Researcher: A tyrosine on a loop marks this site on the target, a PRC-barrel domain-containing protein.

The target sequence is: MLFTEVRGLPVLAADGGGPLGTVTSLTVDVVSGAVSHVRFRDGAFGRVGLSGRVGLSGRIGRSGRERAVPWDAVDTVAAGAVRLRPAAPCEGAPRAHHDLLGHRVLLDTGTGHGTVLDVAFDTRTARLLALFTTRGEVPAGRLRGLGDYALVVRAG

The starting minibinder, 87 residues long, is: SNEPVRRLQGLLVQLAIQMDSIDPDEMISQLEEVKAELEVYYAERGVDADDLMDAIDNLIDAVANGDKEQMHDALDDLAIALEAALS

Predicted structure:
């Protein structure tokens, strides 16, 4: 599945309540080479579909707070939604997370390799499969590092 | 031997990945050392490296200030200047 396919999806609680929010980004753990967290913004604005309800004006009139859940709290990504497991922990937005989309790509020689357009990953294992950059596809196995400035990949 | 060039490349990659966990004083010391080595390296080869030296100085200033936006701009300029010096 692609990161851009998950962005904008509703995040649903296991108990069948209304949406908790809308996916804003996925974060990555470089050591494991996998998606670590789903970031989402809570509030009634994300999707006006089934309920048609509008929350309190204070909650609608401001951006929802960014929240995150670890990927192991995700039950399924199917039918246009991210569904959480029962009793999933909900954390505040992690500050050390990096959204890969639009991020700089450097080779481990310090030369530029464009920017990230999209990322493919396996939704069952959370493992990254490929990075699609403005300068071509890079297998996820070349990922060497991810920092605030750039994603670093092995040359060759 | 292009040892000073490889040292600079390594420092650039280190900053790109580990910007929040570096020791600023140690990084400044390493950048000053590699700058001095690069001045000799390019002087011996008759290459004008003024843009590269200026980019290193701007990065040293950014690290000293601890300003991430200034560091990003300096790293952008350094990556460009390094590529030009290698071509």
């Amino acid at each position: 599945m692609l990161f851009t396919e998950v962005r904008g999806l509703p995040v649903l609680a296991a108990d069948g309540g209304g949406p908790l929010g809308t996916v804003t980004s996925l974060t990555v753990d470089v050591v494991s080479g996998a998606v670590s967290h789903v970031r989402f913004r809570d509030g009634a604005f994300g999707r006006v579909g089934l309920s048609g309800r509008v929350g309190l004006s204070g909650r609608i009139g401001r951006s929802g707070r960014e929240r995150a859940v670890p990927w192991d709290a995700v039950d399924t990504v199917a039918a246009g939604a991210v569904r959480l497991r029962p009793a999933a922990p909900c954390e505040g937005a992690p500050r050390a997370h990096h959204d890969l989309l639009g991020h700089r790509v450097l080779l481990d020689t310090g030369t530029g390799h464009g920017t990230v357009l999209d990322v493919a990953f396996d939704t069952r294992t959370a493992r990254l499969l490929a990075l699609f950059t403005t300068r071509g596809e890079v297998p996820a196995g070349r990922l060497r590092g991810l920092g605030d400035y750039a994603l670093v990949v092995r040359a060759g | 031997s292009n040892e000073p060039v490889r040292r600079l490349q390594g420092l650039l990659v280190q900053l790109a990945i580990q910007m929040d966990s570096i020791d600023p004083d140690e990084m400044i010391s390493q950048l000053e050392e590699v700058k001095a080595e690069l001045e000799v390296y390019y002087a011996e080869r008759g290459v004008d490296a003024d843009d590269l030296m200026d980019a290193i100085d701007n990065l040293i200033d950014a690290v000293a200030n601890g300003d991430k936006e200034q560091m990003h701009d300096a790293l952008d300029d350094l990556a460009i200047a390094l590529e030009a010096a290698l071509s």

How do they meet?

Modeller: Binder helices 1 and 4 lie against that tyrosine, target Y149, and its neighbouring strands and loops. Every structure and binding change here is a computer prediction, not a measurement. Each step makes an edit to the best design so far and is compared with it.

Researcher: Binder L75, on helix 4, rests against target Y149. Does L to V at position 75 weaken binding?

Modeller: Yes, predicted binding falls sharply, so leucine stays. Valine still meets the tyrosine, but binder H72 loses its close fit against target D148, which gains a salt bridge to binder K68. The shorter side chain may change how the helix sits.

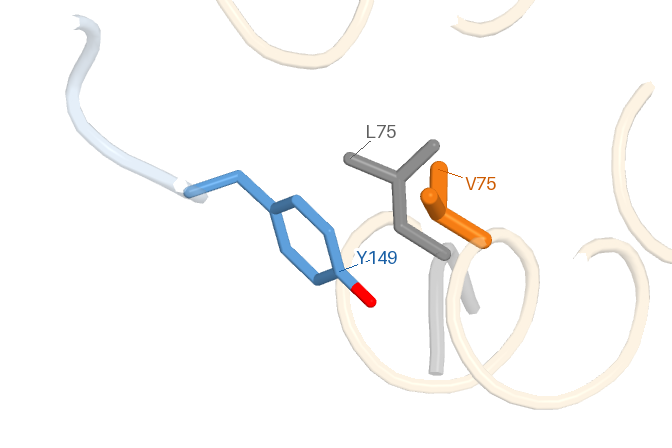
L to V at position 75 is shown beside target Y149, with the old side chain gray, the new one orange and the target blue. The close-ups each come from a single predicted structure, whose polar contacts are dashed; the description keeps to bonds found in a majority of the models.

Researcher: Binder H72, also on helix 4, hydrogen-bonds to target D148 and lies against both D148 and Y149. Does H to Q at position 72 hurt or help?

Modeller: It hurts predicted binding. Glutamine keeps only target Y149. Binder K68 pairs with target D148, but binder D20 brings a like charge close to it. Losing histidine's snug fit against that aspartate may contribute.

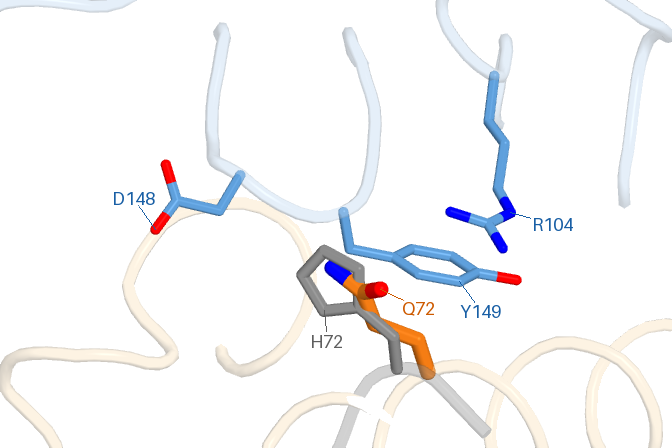
H to Q at position 72 is shown with target R104, D148 and Y149.

Researcher: Binder A79, on helix 4, just grazes target G110. Should I expect A to Y at position 79 to leave binding intact, or change it?

Modeller: Expect a large change for the worse. The ring reaches target L106 and G112, but binder H72 loses its hydrogen bond to target D148, and binder D76 its packing against target Y149. The added bulk probably displaces helix 4.

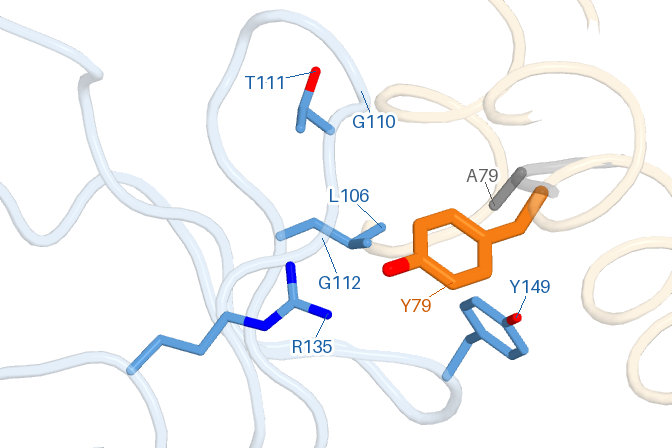
A to Y at position 79 is shown with target residues including L106, G110, G112 and Y149.

Researcher: Binder I17, on helix 1, sits against the target's strand residues G145 and V152. If I introduce I to T at position 17, does binding go down?

Modeller: No, predicted binding goes up, and the edit is carried forward. Threonine keeps those contacts and adds target L146. It is branched like isoleucine but smaller, which may let the helix settle closer to the strand.

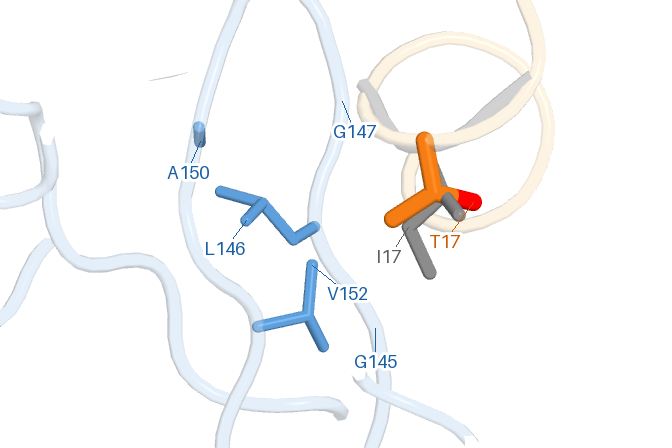
I to T at position 17 is shown with target residues including G145, L146 and V152.

Researcher: Binder H72 still touches target D148 and Y149. What does H to L at position 72 do to binding?

Modeller: It greatly weakens predicted binding. No reliable bound arrangement emerges, so there are no new contacts to read. Branched leucine may fit poorly where the flat ring sits.

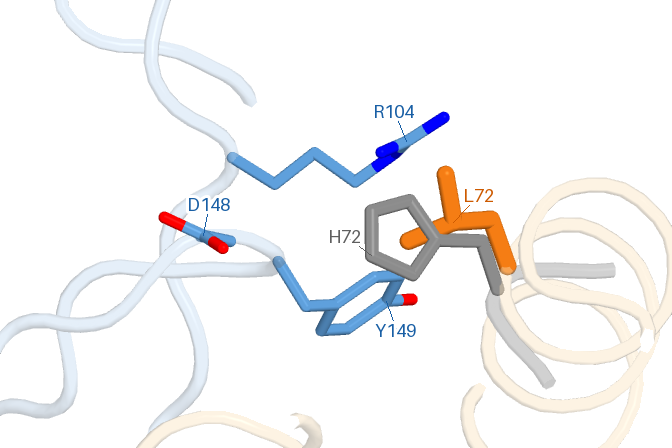
H to L at position 72 is shown with target R104, D148 and Y149.

Researcher: With binder T17 now in place, does H to Q at position 72, replacing that same partner of target D148 and Y149, weaken binding?

Modeller: Yes, and this time the predicted loss is large. The binder cannot be placed with confidence, so threonine evidently does not compensate for glutamine here.

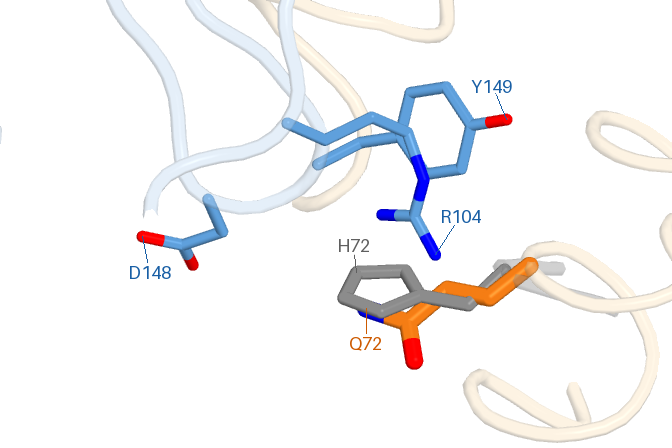
H to Q at position 72 is drawn beside target R104, D148 and Y149.

Researcher: Binder L75 still leans on target Y149. Say whether L to V at position 75 hurts or helps the design carrying T17.

Modeller: It hurts badly in the prediction, leaving no dependable complex. Valine fares poorly in both backgrounds, which suggests that leucine's extra reach matters.

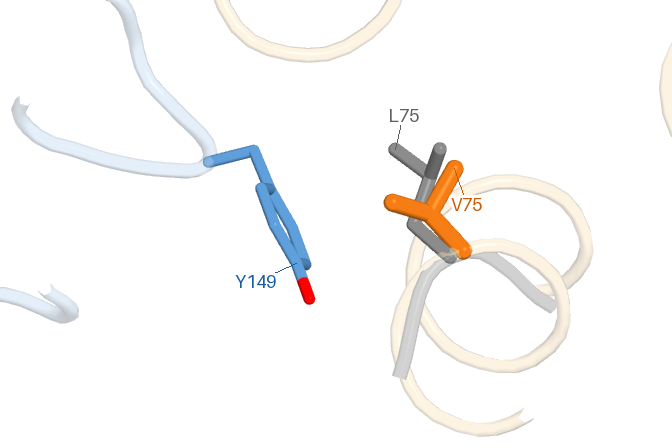
L to V at position 75 is drawn beside target Y149.

Researcher: Binder A16, on helix 1, nestles against target Y149, and their backbones share a hydrogen bond. Should I expect A to L at position 16 to leave binding intact?

Modeller: Expect it to become much weaker. The binder's position turns uncertain. Where backbones approach this closely, there is probably too little room for leucine.

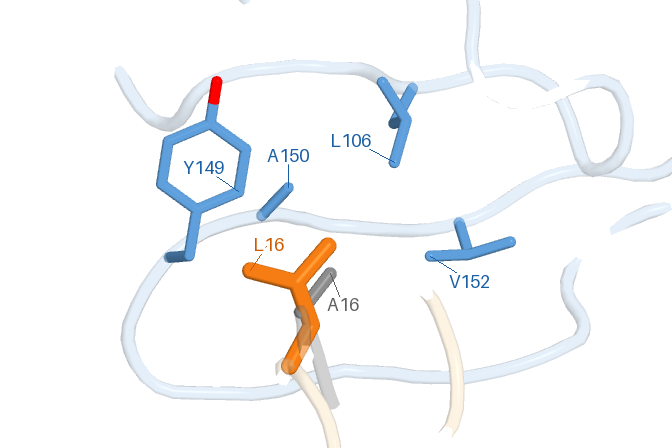
A to L at position 16 is laid onto the earlier design's pose, with target L106, Y149, A150 and V152.

Researcher: Binder L82, on helix 4, touches G110 in a target loop. If I introduce L to F at position 82, does binding go down?

Modeller: Yes, modelled binding drops. Phenylalanine touches the same glycine and gains nothing. Glycine offers mostly backbone, so a larger nonpolar group may be a poor match.

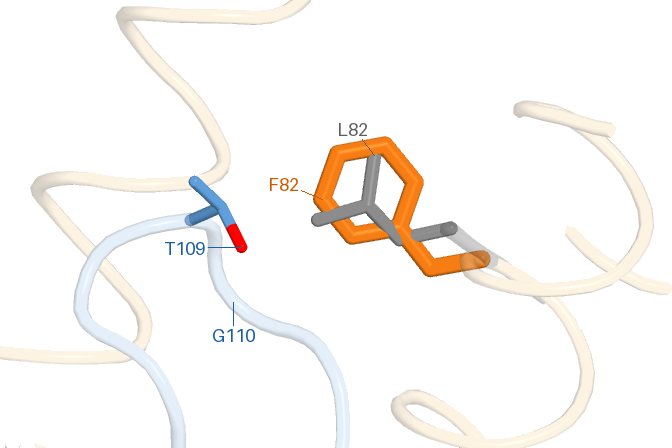
L to F at position 82 is shown with target T109 and G110.

Researcher: Binder H72 hydrogen-bonds to an acidic residue, target D148. What does H to R at position 72 do to binding?

Modeller: It weakens predicted binding severely. Arginine forms a salt bridge with target D148, hydrogen-bonds to its backbone and touches Y149, but also comes close to the positive target R104. Repulsion and extra length plausibly outweigh the new pairing.

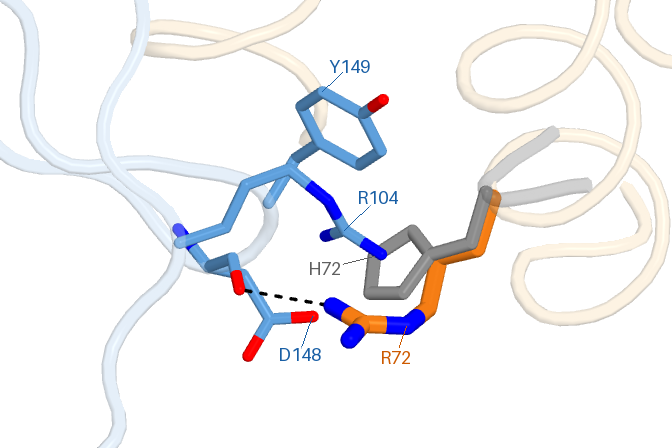
H to R at position 72 is shown with target R104, D148 and Y149.

Researcher: Binder L12, on helix 1, contacts target G110. Does L to Y at position 12 weaken binding?

Modeller: Yes, it is predicted to. Tyrosine adds contacts with target L106 and Y149, but the rest of the helix pays. Binder V13 leaves target D108, binder T17 leaves target L146, and binder A16 loses its backbone bond to target Y149. The ring seems to prop the helix away.

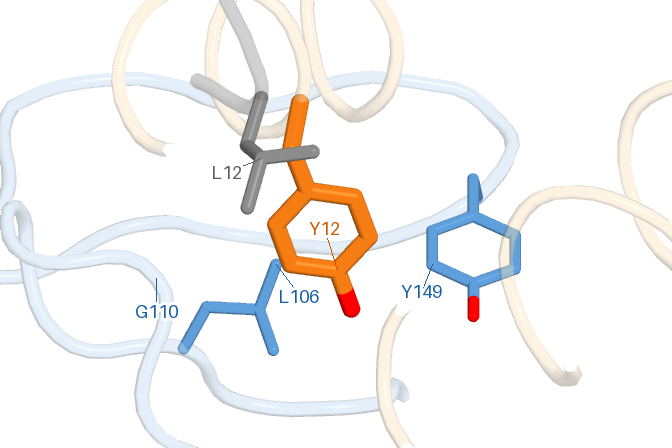
L to Y at position 12 is shown with target L106, G110 and Y149.

Researcher: Binder L86, at the end of helix 4, only brushes target T111. Does L to V at position 86 hurt or help?

Modeller: Neither: computed binding is about the same, and leucine stays. Valine makes no lasting contact with the target, and this peripheral position probably has little to lose.

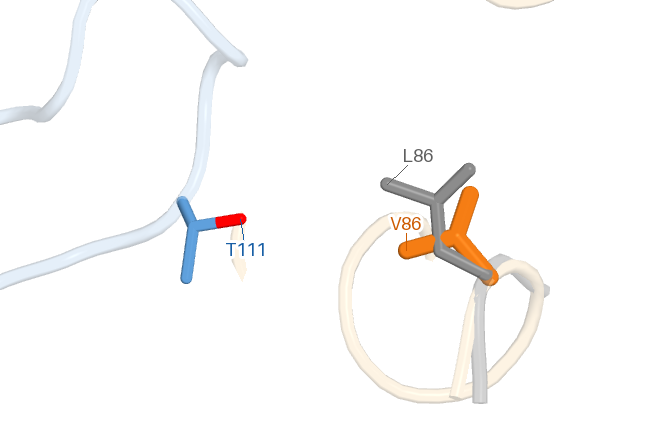
L to V at position 86 is shown with target T111.

Researcher: Binder D76, on helix 4, forms a salt bridge with target R104 and holds target Y149 through packing and hydrogen bonds. Should I expect D to E at position 76 to leave binding intact, or change it?

Modeller: Expect a change, much for the worse. No trustworthy bound structure results. The charge is unchanged, so the likely cause is the extra methylene, which would move the carboxylate out of line with its partners.

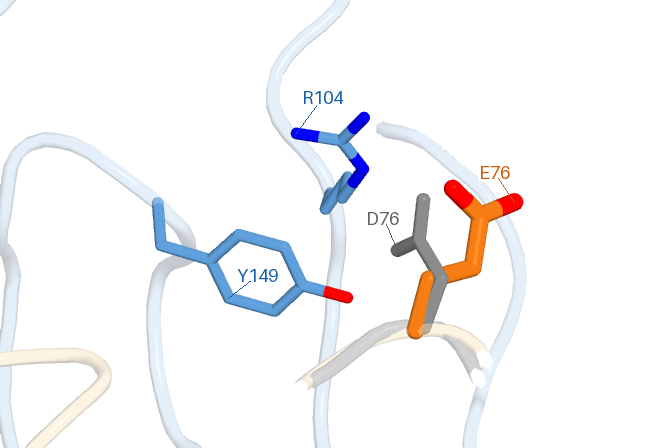
D to E at position 76 is shown with target R104 and Y149.

Researcher: Binder T17 lies against target G145, L146 and V152. If I introduce T to S at position 17, does binding go down?

Modeller: Yes, predicted binding drops steeply, and the docking becomes uncertain. Serine keeps the hydroxyl but lacks the methyl group. Taken with isoleucine, that suggests a small space that still needs some nonpolar filling.

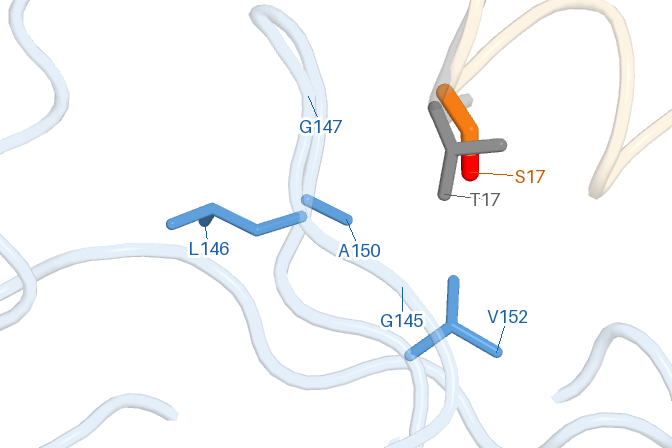
T to S at position 17 is laid onto the earlier design's pose, with target residues including G145, L146 and V152.

Researcher: Binder L82 still rests on target G110. What does L to N at position 82 do to binding?

Modeller: It strengthens predicted binding, and joins T17 in the best design so far. Asparagine hydrogen-bonds to the backbone of target T109 and G110, while binder Q9 gives up its bond to target T109. A small amide probably suits this exposed loop backbone better than leucine or phenylalanine can.

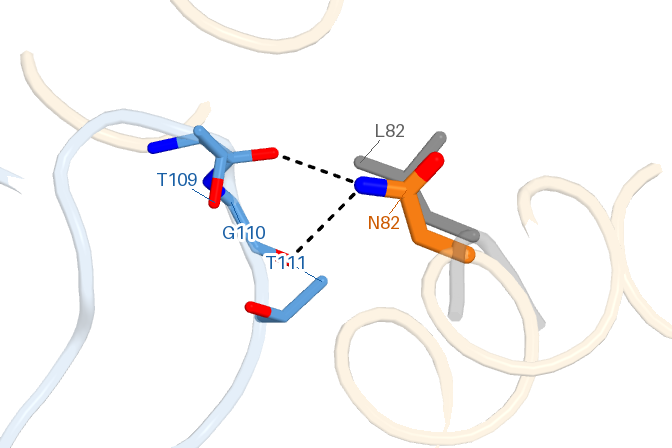
L to N at position 82 is shown with target T109, G110 and T111.

Researcher: In this design, binder H72 hydrogen-bonds to target R104 and D148, and lies against them and Y149. Does H to M at position 72 weaken binding?

Modeller: No, predicted binding looks about the same, and histidine stays. Methionine loses the hydrogen bonds but still fits against target D148 and Y149. Binder K68 now touches that aspartate, and the like-charged binder D20 approaches it. Fit may matter more than hydrogen bonding here, though the other replacements come from designs without binder N82.

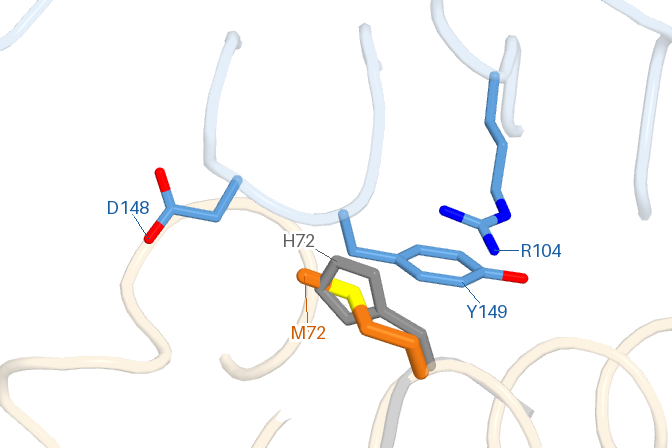
H to M at position 72 is shown with target R104, D148 and Y149.

Researcher: Binder Q9, on helix 1, now touches target T109 without a hydrogen bond. Say whether Q to A at position 9 hurts or helps.

Modeller: It helps predicted binding and is carried forward. Alanine touches the same residue, so the contacts do not explain the gain. Its preference for helices, or the removal of a flexible side chain, might contribute.

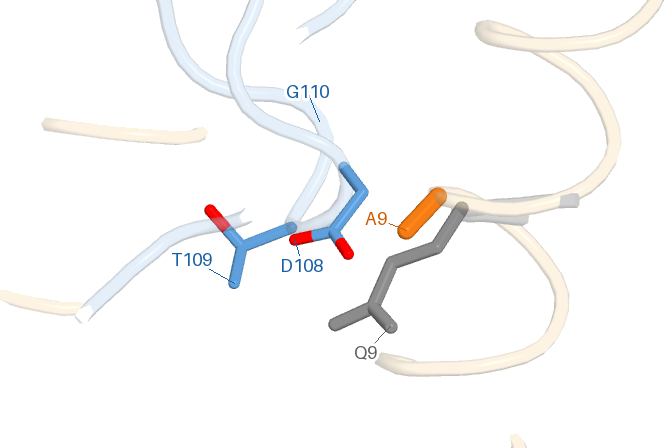
Q to A at position 9 is shown with target D108, T109 and G110.

Researcher: Binder L75 presses against target Y149 and now makes a backbone hydrogen bond to it too. Should I expect L to F at position 75 to leave binding intact, or change it?

Modeller: Expect a change for the worse. Phenylalanine touches target Y149 and A150 but loses the hydrogen bond. Binder A16 shifts from target Y149 to A150, binder T17 trades target V152 for G147, and binder M19 reaches the tyrosine. Binder H72 also loses its bond to target D148. The ring appears to push both helices into a poorer arrangement.

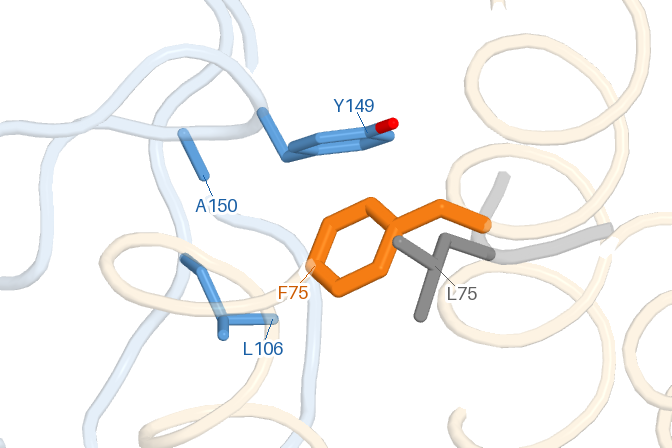
L to F at position 75 is shown with target L106, Y149 and A150.

Researcher: Which design is best overall?

Modeller: The one combining I to T at position 17, L to N at position 82 and Q to A at position 9. Its predicted binding is far better than the starting design's, and its interface is modelled with confidence.

Its sequence is: SNEPVRRLAGLLVQLATQMDSIDPDEMISQLEEVKAELEVYYAERGVDADDLMDAIDNLIDAVANGDKEQMHDALDDLAIANEAALS

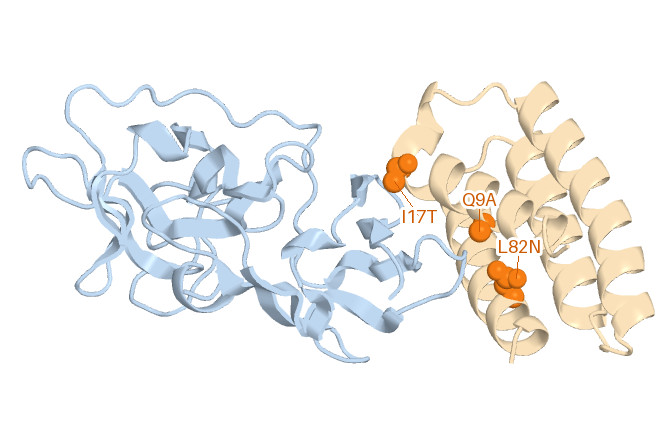
The whole final complex is shown with the target pale blue, the binder pale orange and the side chains that differ from the start as orange spheres.

Researcher: What does this target want from a binder?

Modeller: The predictions favor a close fit around target Y149, supplied by a small alanine at binder position 16, leucine at 75 and a short acidic aspartate at 76, which also pairs with target R104. Binder position 72 favors histidine lying against target D148 and Y149, with methionine about equal in the one design that carries it.

Against the target's strands, they favor threonine at binder position 17 over a larger or smaller side chain, alongside binder V13 on target V152. At the target loop around T109 and G110, they favor alanine at binder position 9, leucine at 12 and asparagine at 82, which keeps its bond to the backbone of target G110 in the final design. Binder E83 also touches target T111 and forms a salt bridge with target R135, though no step tests it.

They disfavor aromatic bulk at binder positions 12, 75, 79 and 82, leucine at 16, and glutamine, leucine or arginine at 72. Even the conservative choices of serine at 17, valine at 75 and glutamate at 76 carry large predicted costs. Added contacts seem to be worth little if they disturb the fit around the target's tyrosine.